The target, an antibiotic biosynthesis monooxygenase from Rhodobacterales, has the sequence: MRCVTITYEYEGDDMVWVANCEAFINAVGNDPGAAGFSYQVAVADDGITRVHWGRWNSDAVLRHVQAQEYFKTFDAKLRQMADGPLTTITGEMRDHTDDWHARAPDAAYPDPSLPE

The starting design, a 73-residue minibinder, has the sequence: MTEKKKKLYAELEELFELFRKYRYSKNPELRDINQKSAEATVAYGIDDLEKWAKEMFKLYALYLEVKAKEAAQ

The predicted pose of the binder on its target:
């Protein structure tokens, strides 16, 4: 399993950044060909540094995601918005825990995106 | 930014957050509304408040139609 970490600075409109990430994550979640692709985004405690973490279970899954219009739009907008260079670190994922939902199904933090 | 623009921005932010609640909805029409909301916010955001508002209010009208259809099932 391969992985990537991307970091950069962003001082622009937070709503635009959140919306760009929403569009990508939503599209990945609706794409059956992306089932082996996982992605998350975070804002560092400085409020400026943005961190992306991605992983995929095969090179074919990554190539599939990278071929999609939703990826090309996201990547182009991300590179346009960043207020400095992107630091990209790629690697082999050697180990991980289970997803926190799988480990703590009775957690007090329901997903607010499931309104019904 | 003027007081009118600040109020409009806040309303559009509320719509964006409303539609985001449907990211994982089993209704594909609601998922599509969320997708289009995010795309409109990326395209227009604070830079073109009038265009952003036009798109988001159009999505809200569609949202009300979809919710009415669900209620009538």
């Amino acid at each position: 399993m391969r992985c990537v970490t991307i970091t950069y600075e962003y001082e622009g409109d937070d709503m635009v950044w959140v919306a760009n990430c929403e569009a990508f994550i939503n599209a990945v979640g609706n794409d059956p060909g992306a089932a082996g692709f996982s992605y998350q985004v975070a804002v560092a405690d400085d409020g400026i540094t943005r961190v992306h973490w991605g992983r995929w279970n095969s090179d074919a899954v990554l190539r599939h995601v990278q071929a999609q219009e939703y990826f090309k739009t996201f990547d182009a907008k991300l590179r346009q918005m960043a207020d400095g260079p992107l630091t990209t670190i790629t690697g082999e994922m050697r180990d991980h825990t289970d997803d926190w939902h799988a480990r703590a199904p009775d957690a007090a933090y329901p997903d607010p995106s499931l309104p019904e | 930014m003027t007081e009118k623009k600040k109020k409009l921005y806040a309303e559009l932010e509320e719509l964006f957050e409303l539609f985001r609640k449907y990211r994982y909805s089993k209704n594909p029409e609601l998922r599509d509304i969320n997708q289009k909301s995010a795309e409109a916010t990326v395209a227009y955001g604070i830079d073109d408040l009038e265009k952003w508002a036009k798109e988001m209010f159009k999505l809200y009208a569609l949202y009300l139609e979809v919710k009415a259809k669900e209620a009538a099932q």

The site centres on a target helix with a nonpolar stretch (M15, V16, V18, A19) followed by N20, E22, A23, I25 and N26. Target D13, K77 and a loop around D111 border it. The starting binder meets this surface with its first two helices and adjoining loops. All structures and outcomes are computed by a prediction model, and none is measured in the laboratory.

Trial 1 changes binder Y to H at position 22, Q to R at position 35 and A to D at position 38. Y22 grazes target S113 and P115, Q35 hydrogen-bonds to target N26 and the A23 backbone, and A38 rests on target E22 and A23. Predicted binding is reduced. The variant cannot be placed reliably, but an aspartate facing target E22 would plausibly be repelled.

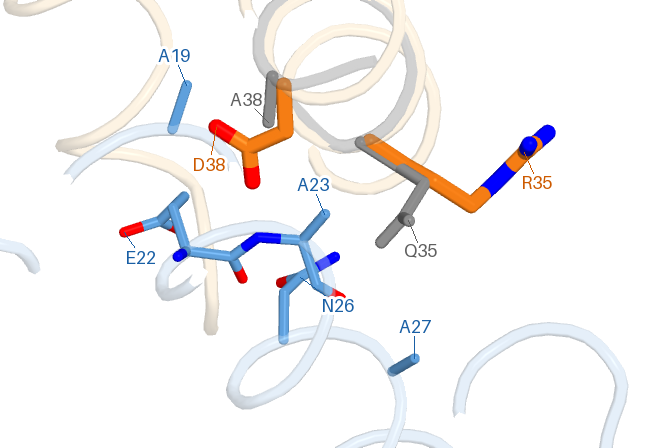
Q to R at position 35 and A to D at position 38, overlaid on the earlier pose near target E22, A23 and N26, with old side chains gray, new ones orange and target residues blue. In every panel, a dashed line is a polar contact in that particular model; some don't hold up in repeat predictions, and the text doesn't count them.

Trial 2 replaces F with V at position 16 and R with N at position 23. F16, in the first helix, covers target M15, V18 and A19, while loop residue R23 forms a salt bridge with target E22 and touches N26. The variant is inferior by the score. Its pose is uncertain, and lost nonpolar bulk or lost charge could be responsible.

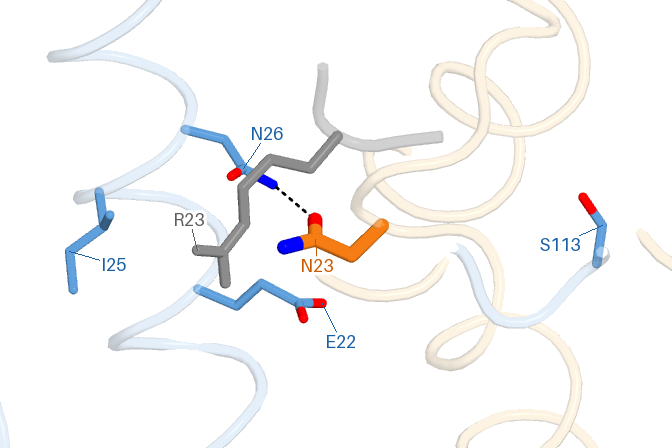
R to N at position 23, beside target E22, I25 and N26.

Trial 3 changes Y to D at position 9 and N to T at position 34. Y9 hydrogen-bonds to target D13 and lies against M15, and N34 hydrogen-bonds to target E22. By the model, this design is less likely to bind. No dependable pose emerges, though placing an acid near target D13 may be unfavourable.

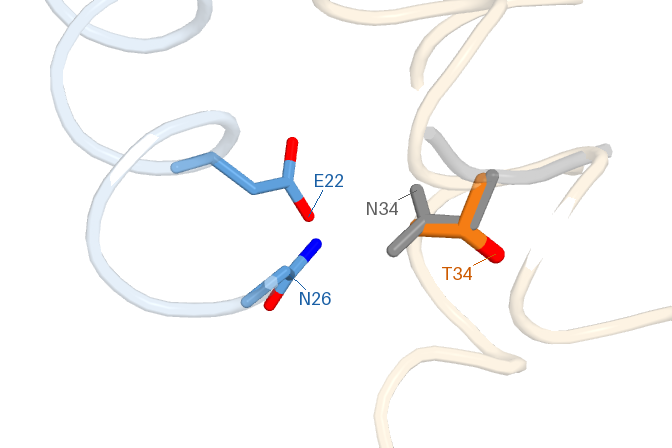
N to T at position 34, beside target E22 and N26.

Trial 4 changes R to K at position 31, where the binder's second helix hydrogen-bonds to target N30. Predicted binding is reduced, and the pose is unresolved. Since the charge is retained, arginine's reach or hydrogen-bonding geometry may matter here.

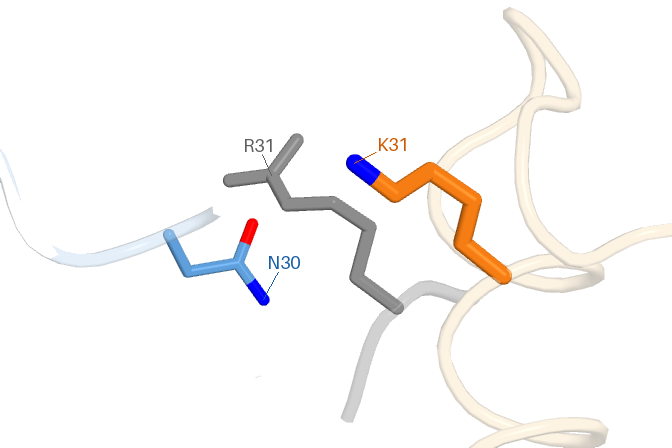
R to K at position 31, beside target N30.

Trial 5 changes E to M at position 13, a first-helix residue lying against target M15. The result is inferior by the score. Without a reliable pose, contacts cannot explain this.

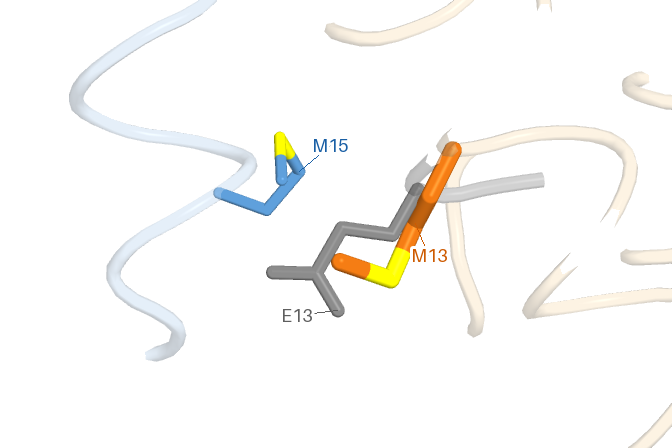
E to M at position 13, beside target M15.

Trial 6 alters the same neighbour of target M15, from E to L at position 13. The model finds it less likely to bind, so the starting design remains the current lead. The pose is again uncertain, but the two nonpolar replacements suggest that this position prefers a charged tip.

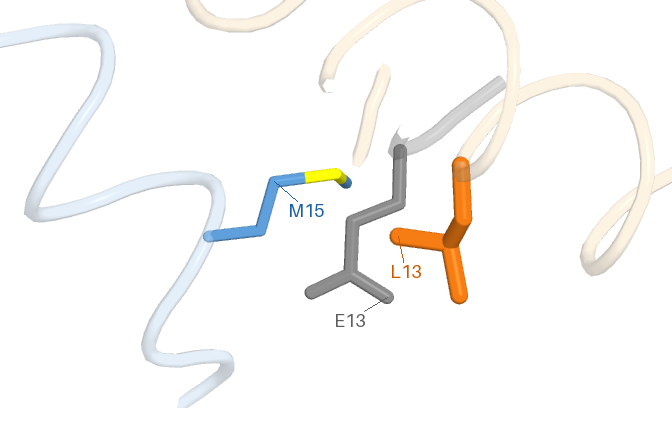
E to L at position 13, beside target M15.

Trial 7 combines E to K at position 13, Y to R at position 24 and W to F at position 52. E13 touches target M15, loop residue Y24 brushes target I25, D111 and S113, and W52, in the third helix, has no consistent contact. Predicted binding is improved, and this becomes the current lead. K13 and F52 both touch target M15, and R24 meets target Y109. Binder T41 gains target V16, binder A38 moves from target E22 and A23 to A19, and binder R23 trades its salt bridge for a hydrogen bond to target N26. Fuller coverage of the nonpolar stretch may help, although no single replacement can be credited.

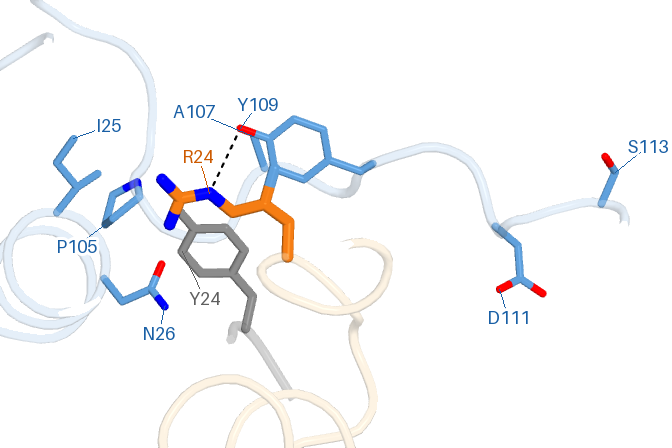
Y to R at position 24, near target I25, Y109, D111 and S113.

Trial 8 changes K to I at position 21 and R to I at position 24. K21 skims target P112 and L114, and R24 rests on target Y109. By the score, the variant is inferior to the current lead. I21 reaches target P115, but I24 holds no partner, so the gain may not offset the loss.

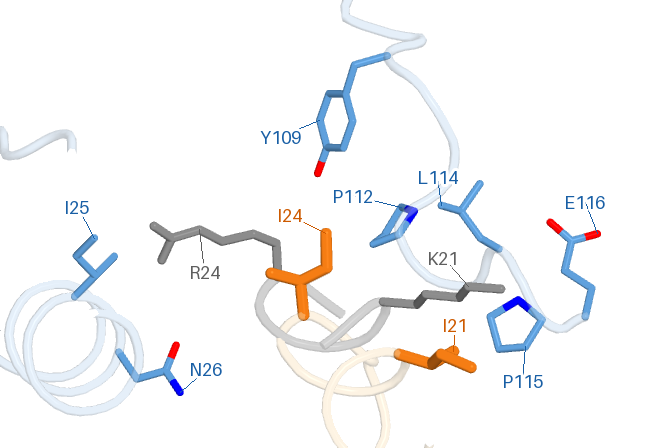
K to I at position 21 and R to I at position 24, near target Y109, P112 and P115.

Trial 9 changes K to E at position 54 and Y to F at position 63, both third-helix residues without lasting target contact. The model rates this design more likely to bind, and both replacements are carried forward. Neither new residue engages the target. Elsewhere, binder Y22 settles on target P115, and binder R23 exchanges its hydrogen bond to target N26 for a salt bridge with D111. The effect is presumably indirect, perhaps through overall charge or helix packing.

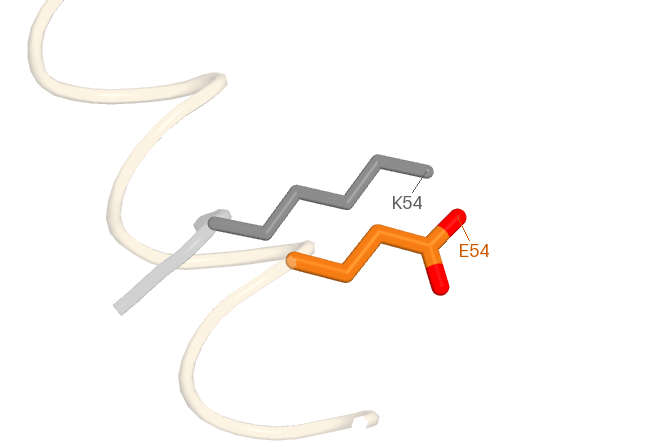
K to E at position 54, with no target residue close enough to draw.

Trial 10 changes F to L at position 16 and Y to E at position 22. F16 spans target M15, V18 and A19, and Y22 touches target P115. Predicted binding is reduced. L16 retains only target M15, binder E22 finds no stable partner, and the salt bridge to target D111 disappears. Leucine seems too small to cover the patch, though either replacement may contribute.

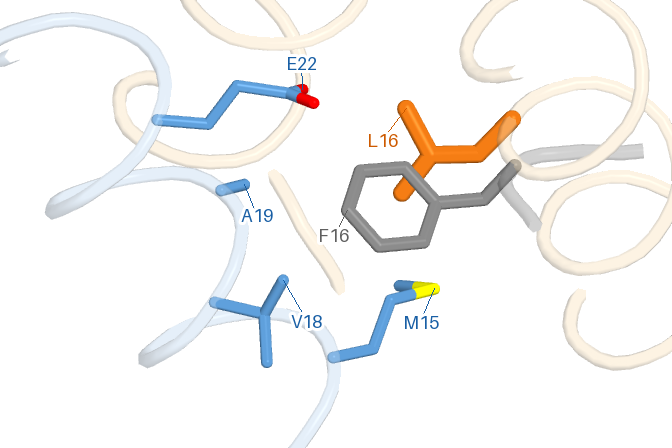
F to L at position 16, beside target M15, V18 and A19.

Trial 11 changes R to V at position 23 and N to K at position 34. R23 pairs with target D111, and N34 hydrogen-bonds to target E22 and N26. This design is far less likely to bind, by the model. It has no trustworthy pose, possibly because two polar anchors are altered at once.

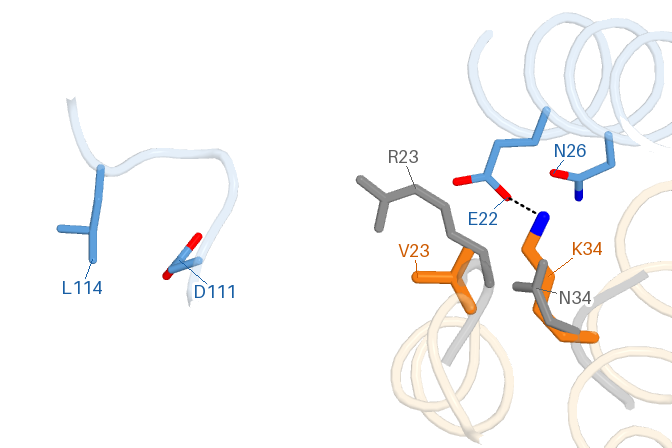
R to V at position 23 and N to K at position 34, near target E22, N26 and D111.

Trial 12 changes A to L at position 38, where the second helix touches target A19. Predicted binding is greatly improved, making this the current lead. L38 spans target A19, E22 and A23, and the pose shifts. Binder R23 returns to a salt bridge with target E22 and a hydrogen bond to N26, giving up D111, while binder contacts with target P115 and E116 lapse. Leucine probably fills space over the two small target alanines and seats the binder better on the helix.

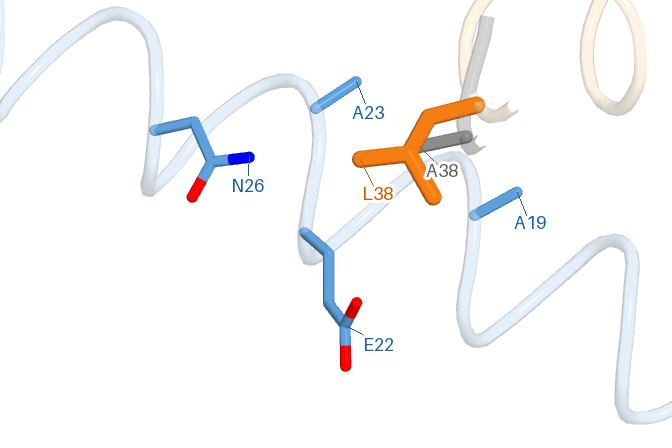
A to L at position 38, beside target A19, E22 and A23.

Trial 13 changes K to E at position 26 and Q to F at position 35. Loop residue K26 has no regular partner, whereas Q35 hydrogen-bonds to target N26 and the A23 backbone. The variant is inferior by the score. F35 leans on target A23 but cannot form those bonds, which is the likely cost.

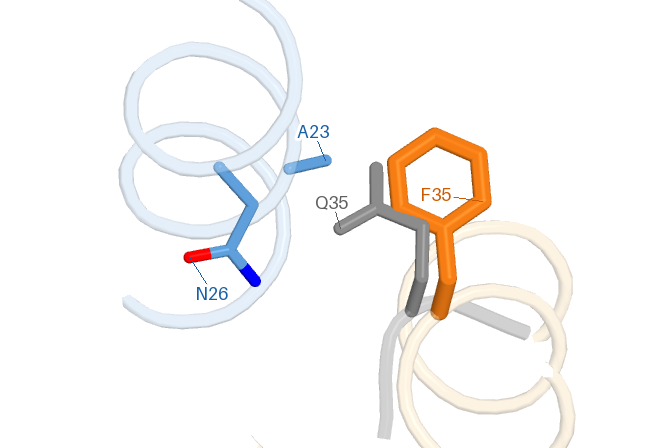
Q to F at position 35, beside target A23 and N26.

Trial 14 changes R to I at position 23, whose arginine bonds to target E22 and N26. Predicted binding is reduced. I23 merely touches target N26, and binder Q35 loses its hydrogen bonds too, suggesting that arginine supports a shared polar network.

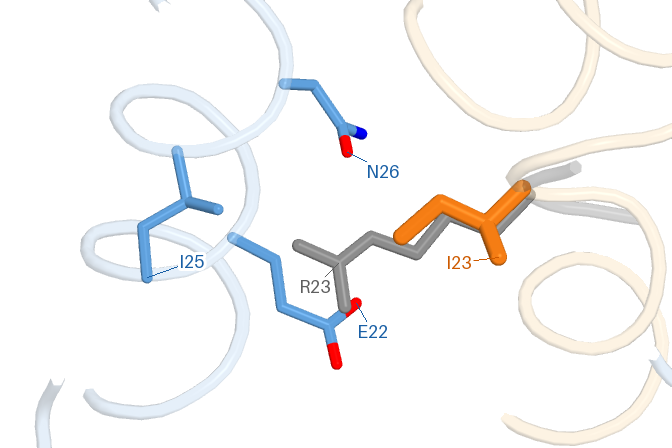
R to I at position 23, beside target E22, I25 and N26.

Trial 15 combines R to N at position 23, T to F at position 41 and F to M at position 52. R23 engages target E22 and N26, T41 sits against target M15, V16 and A19, and F52 touches target M15. By the score, the design is far inferior. N23 keeps a hydrogen bond to target N26 without the salt bridge, F41 retains only target M15, and M52 loses regular contact. Erosion of both polar and nonpolar contacts may explain the large drop.

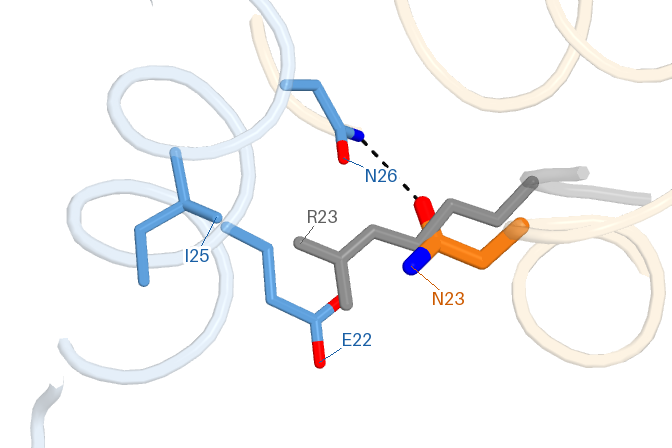
R to N at position 23, beside target E22, I25 and N26.

Trial 16 changes R to M at position 20 and L to F at position 38. R20 lies along target V18 and forms a salt bridge with E22, and L38 covers target A19, E22 and A23. The model judges the variant less likely to bind. F38 keeps the same partners, but M20 only grazes target V18, and binder R23 lets go of target N26. The missing charge or the bulkier ring could be responsible.

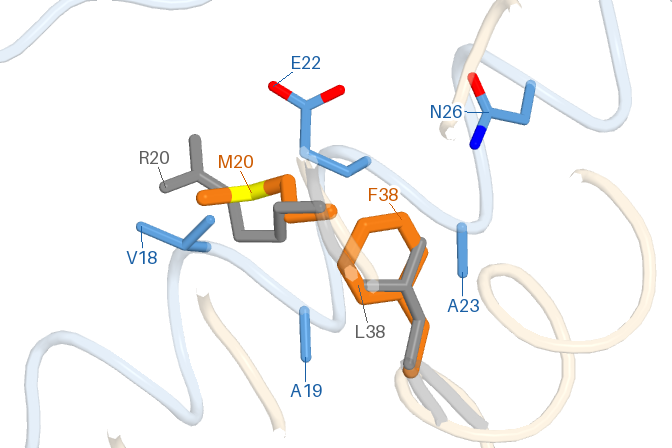
R to M at position 20 and L to F at position 38, near target V18, A19, E22 and A23.

Trial 17 combines F to L at position 16, R to Q at position 20 and R to F at position 24. F16 covers target M15, V18 and A19, R20 engages target V18 and E22, and R24 touches target D111. Predicted binding is reduced. In a shifted pose, L16 keeps only target M15, Q20 touches target E22 and hydrogen-bonds to N26, and F24 meets target N26, G29 and N30. These contacts apparently do not make up for thinner nonpolar coverage and the lost salt bridges to target E22.

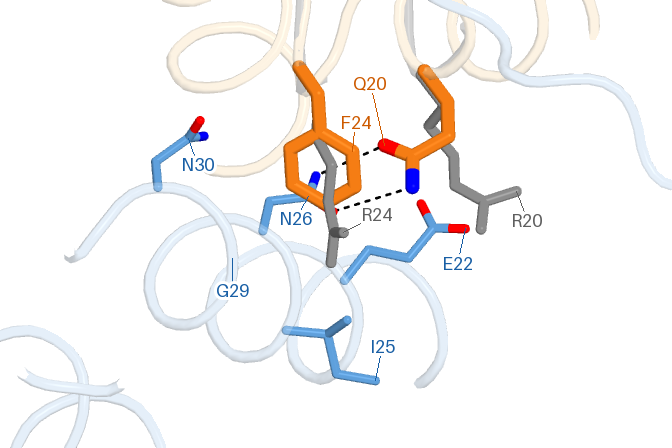
R to Q at position 20 and R to F at position 24, with the old binder overlaid on the new pose, near target E22, N26, G29 and N30.

The best design overall comes from trial 12 and is far more likely to bind than the start, by the model, with a confidently predicted interface. It carries K13, R24, L38, F52, E54 and F63, and its sequence is: MTEKKKKLYAELKELFELFRKYRRSKNPELRDINQKSLEATVAYGIDDLEKFAEEMFKLYALFLEVKAKEAAQ

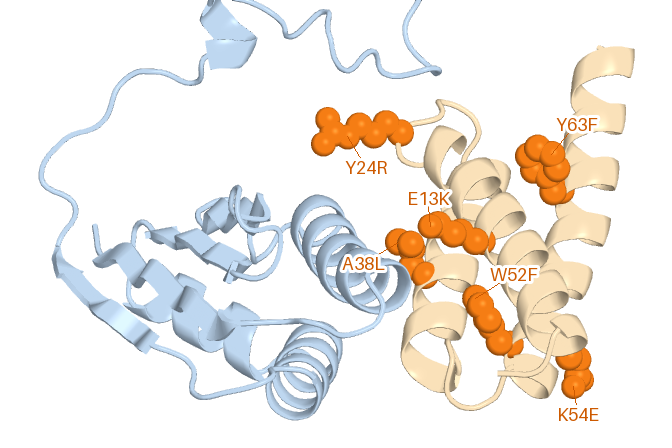
The final complex, with the target pale blue, the binder pale orange and side chains that differ from the start as orange spheres.

The predictions favour a binder that covers the target helix's nonpolar stretch and satisfies the polar residues beside it. The clearest single gain is leucine at binder position 38, over target A19 and A23. Around target M15, the favoured binder has aromatic Y9, F16 and F52, a compact T41 and a long, charged residue at position 13, with V42 nearby against target A19, N20 and K77. On the polar side, binder arginines at positions 20 and 23 pair with target E22, and binder Q35 hydrogen-bonds to target N26 and the A23 backbone.

Single replacements in the binder argue against methionine or leucine at position 13, isoleucine at 23 and, in the starting design, lysine at 31. Less certainly, because the replacements come in groups, the predictions disfavour shrinking binder F16, enlarging T41, removing the charge at 20 or 24, losing the amide at 35, or placing an acid at 9 or 38, opposite the target's own acids.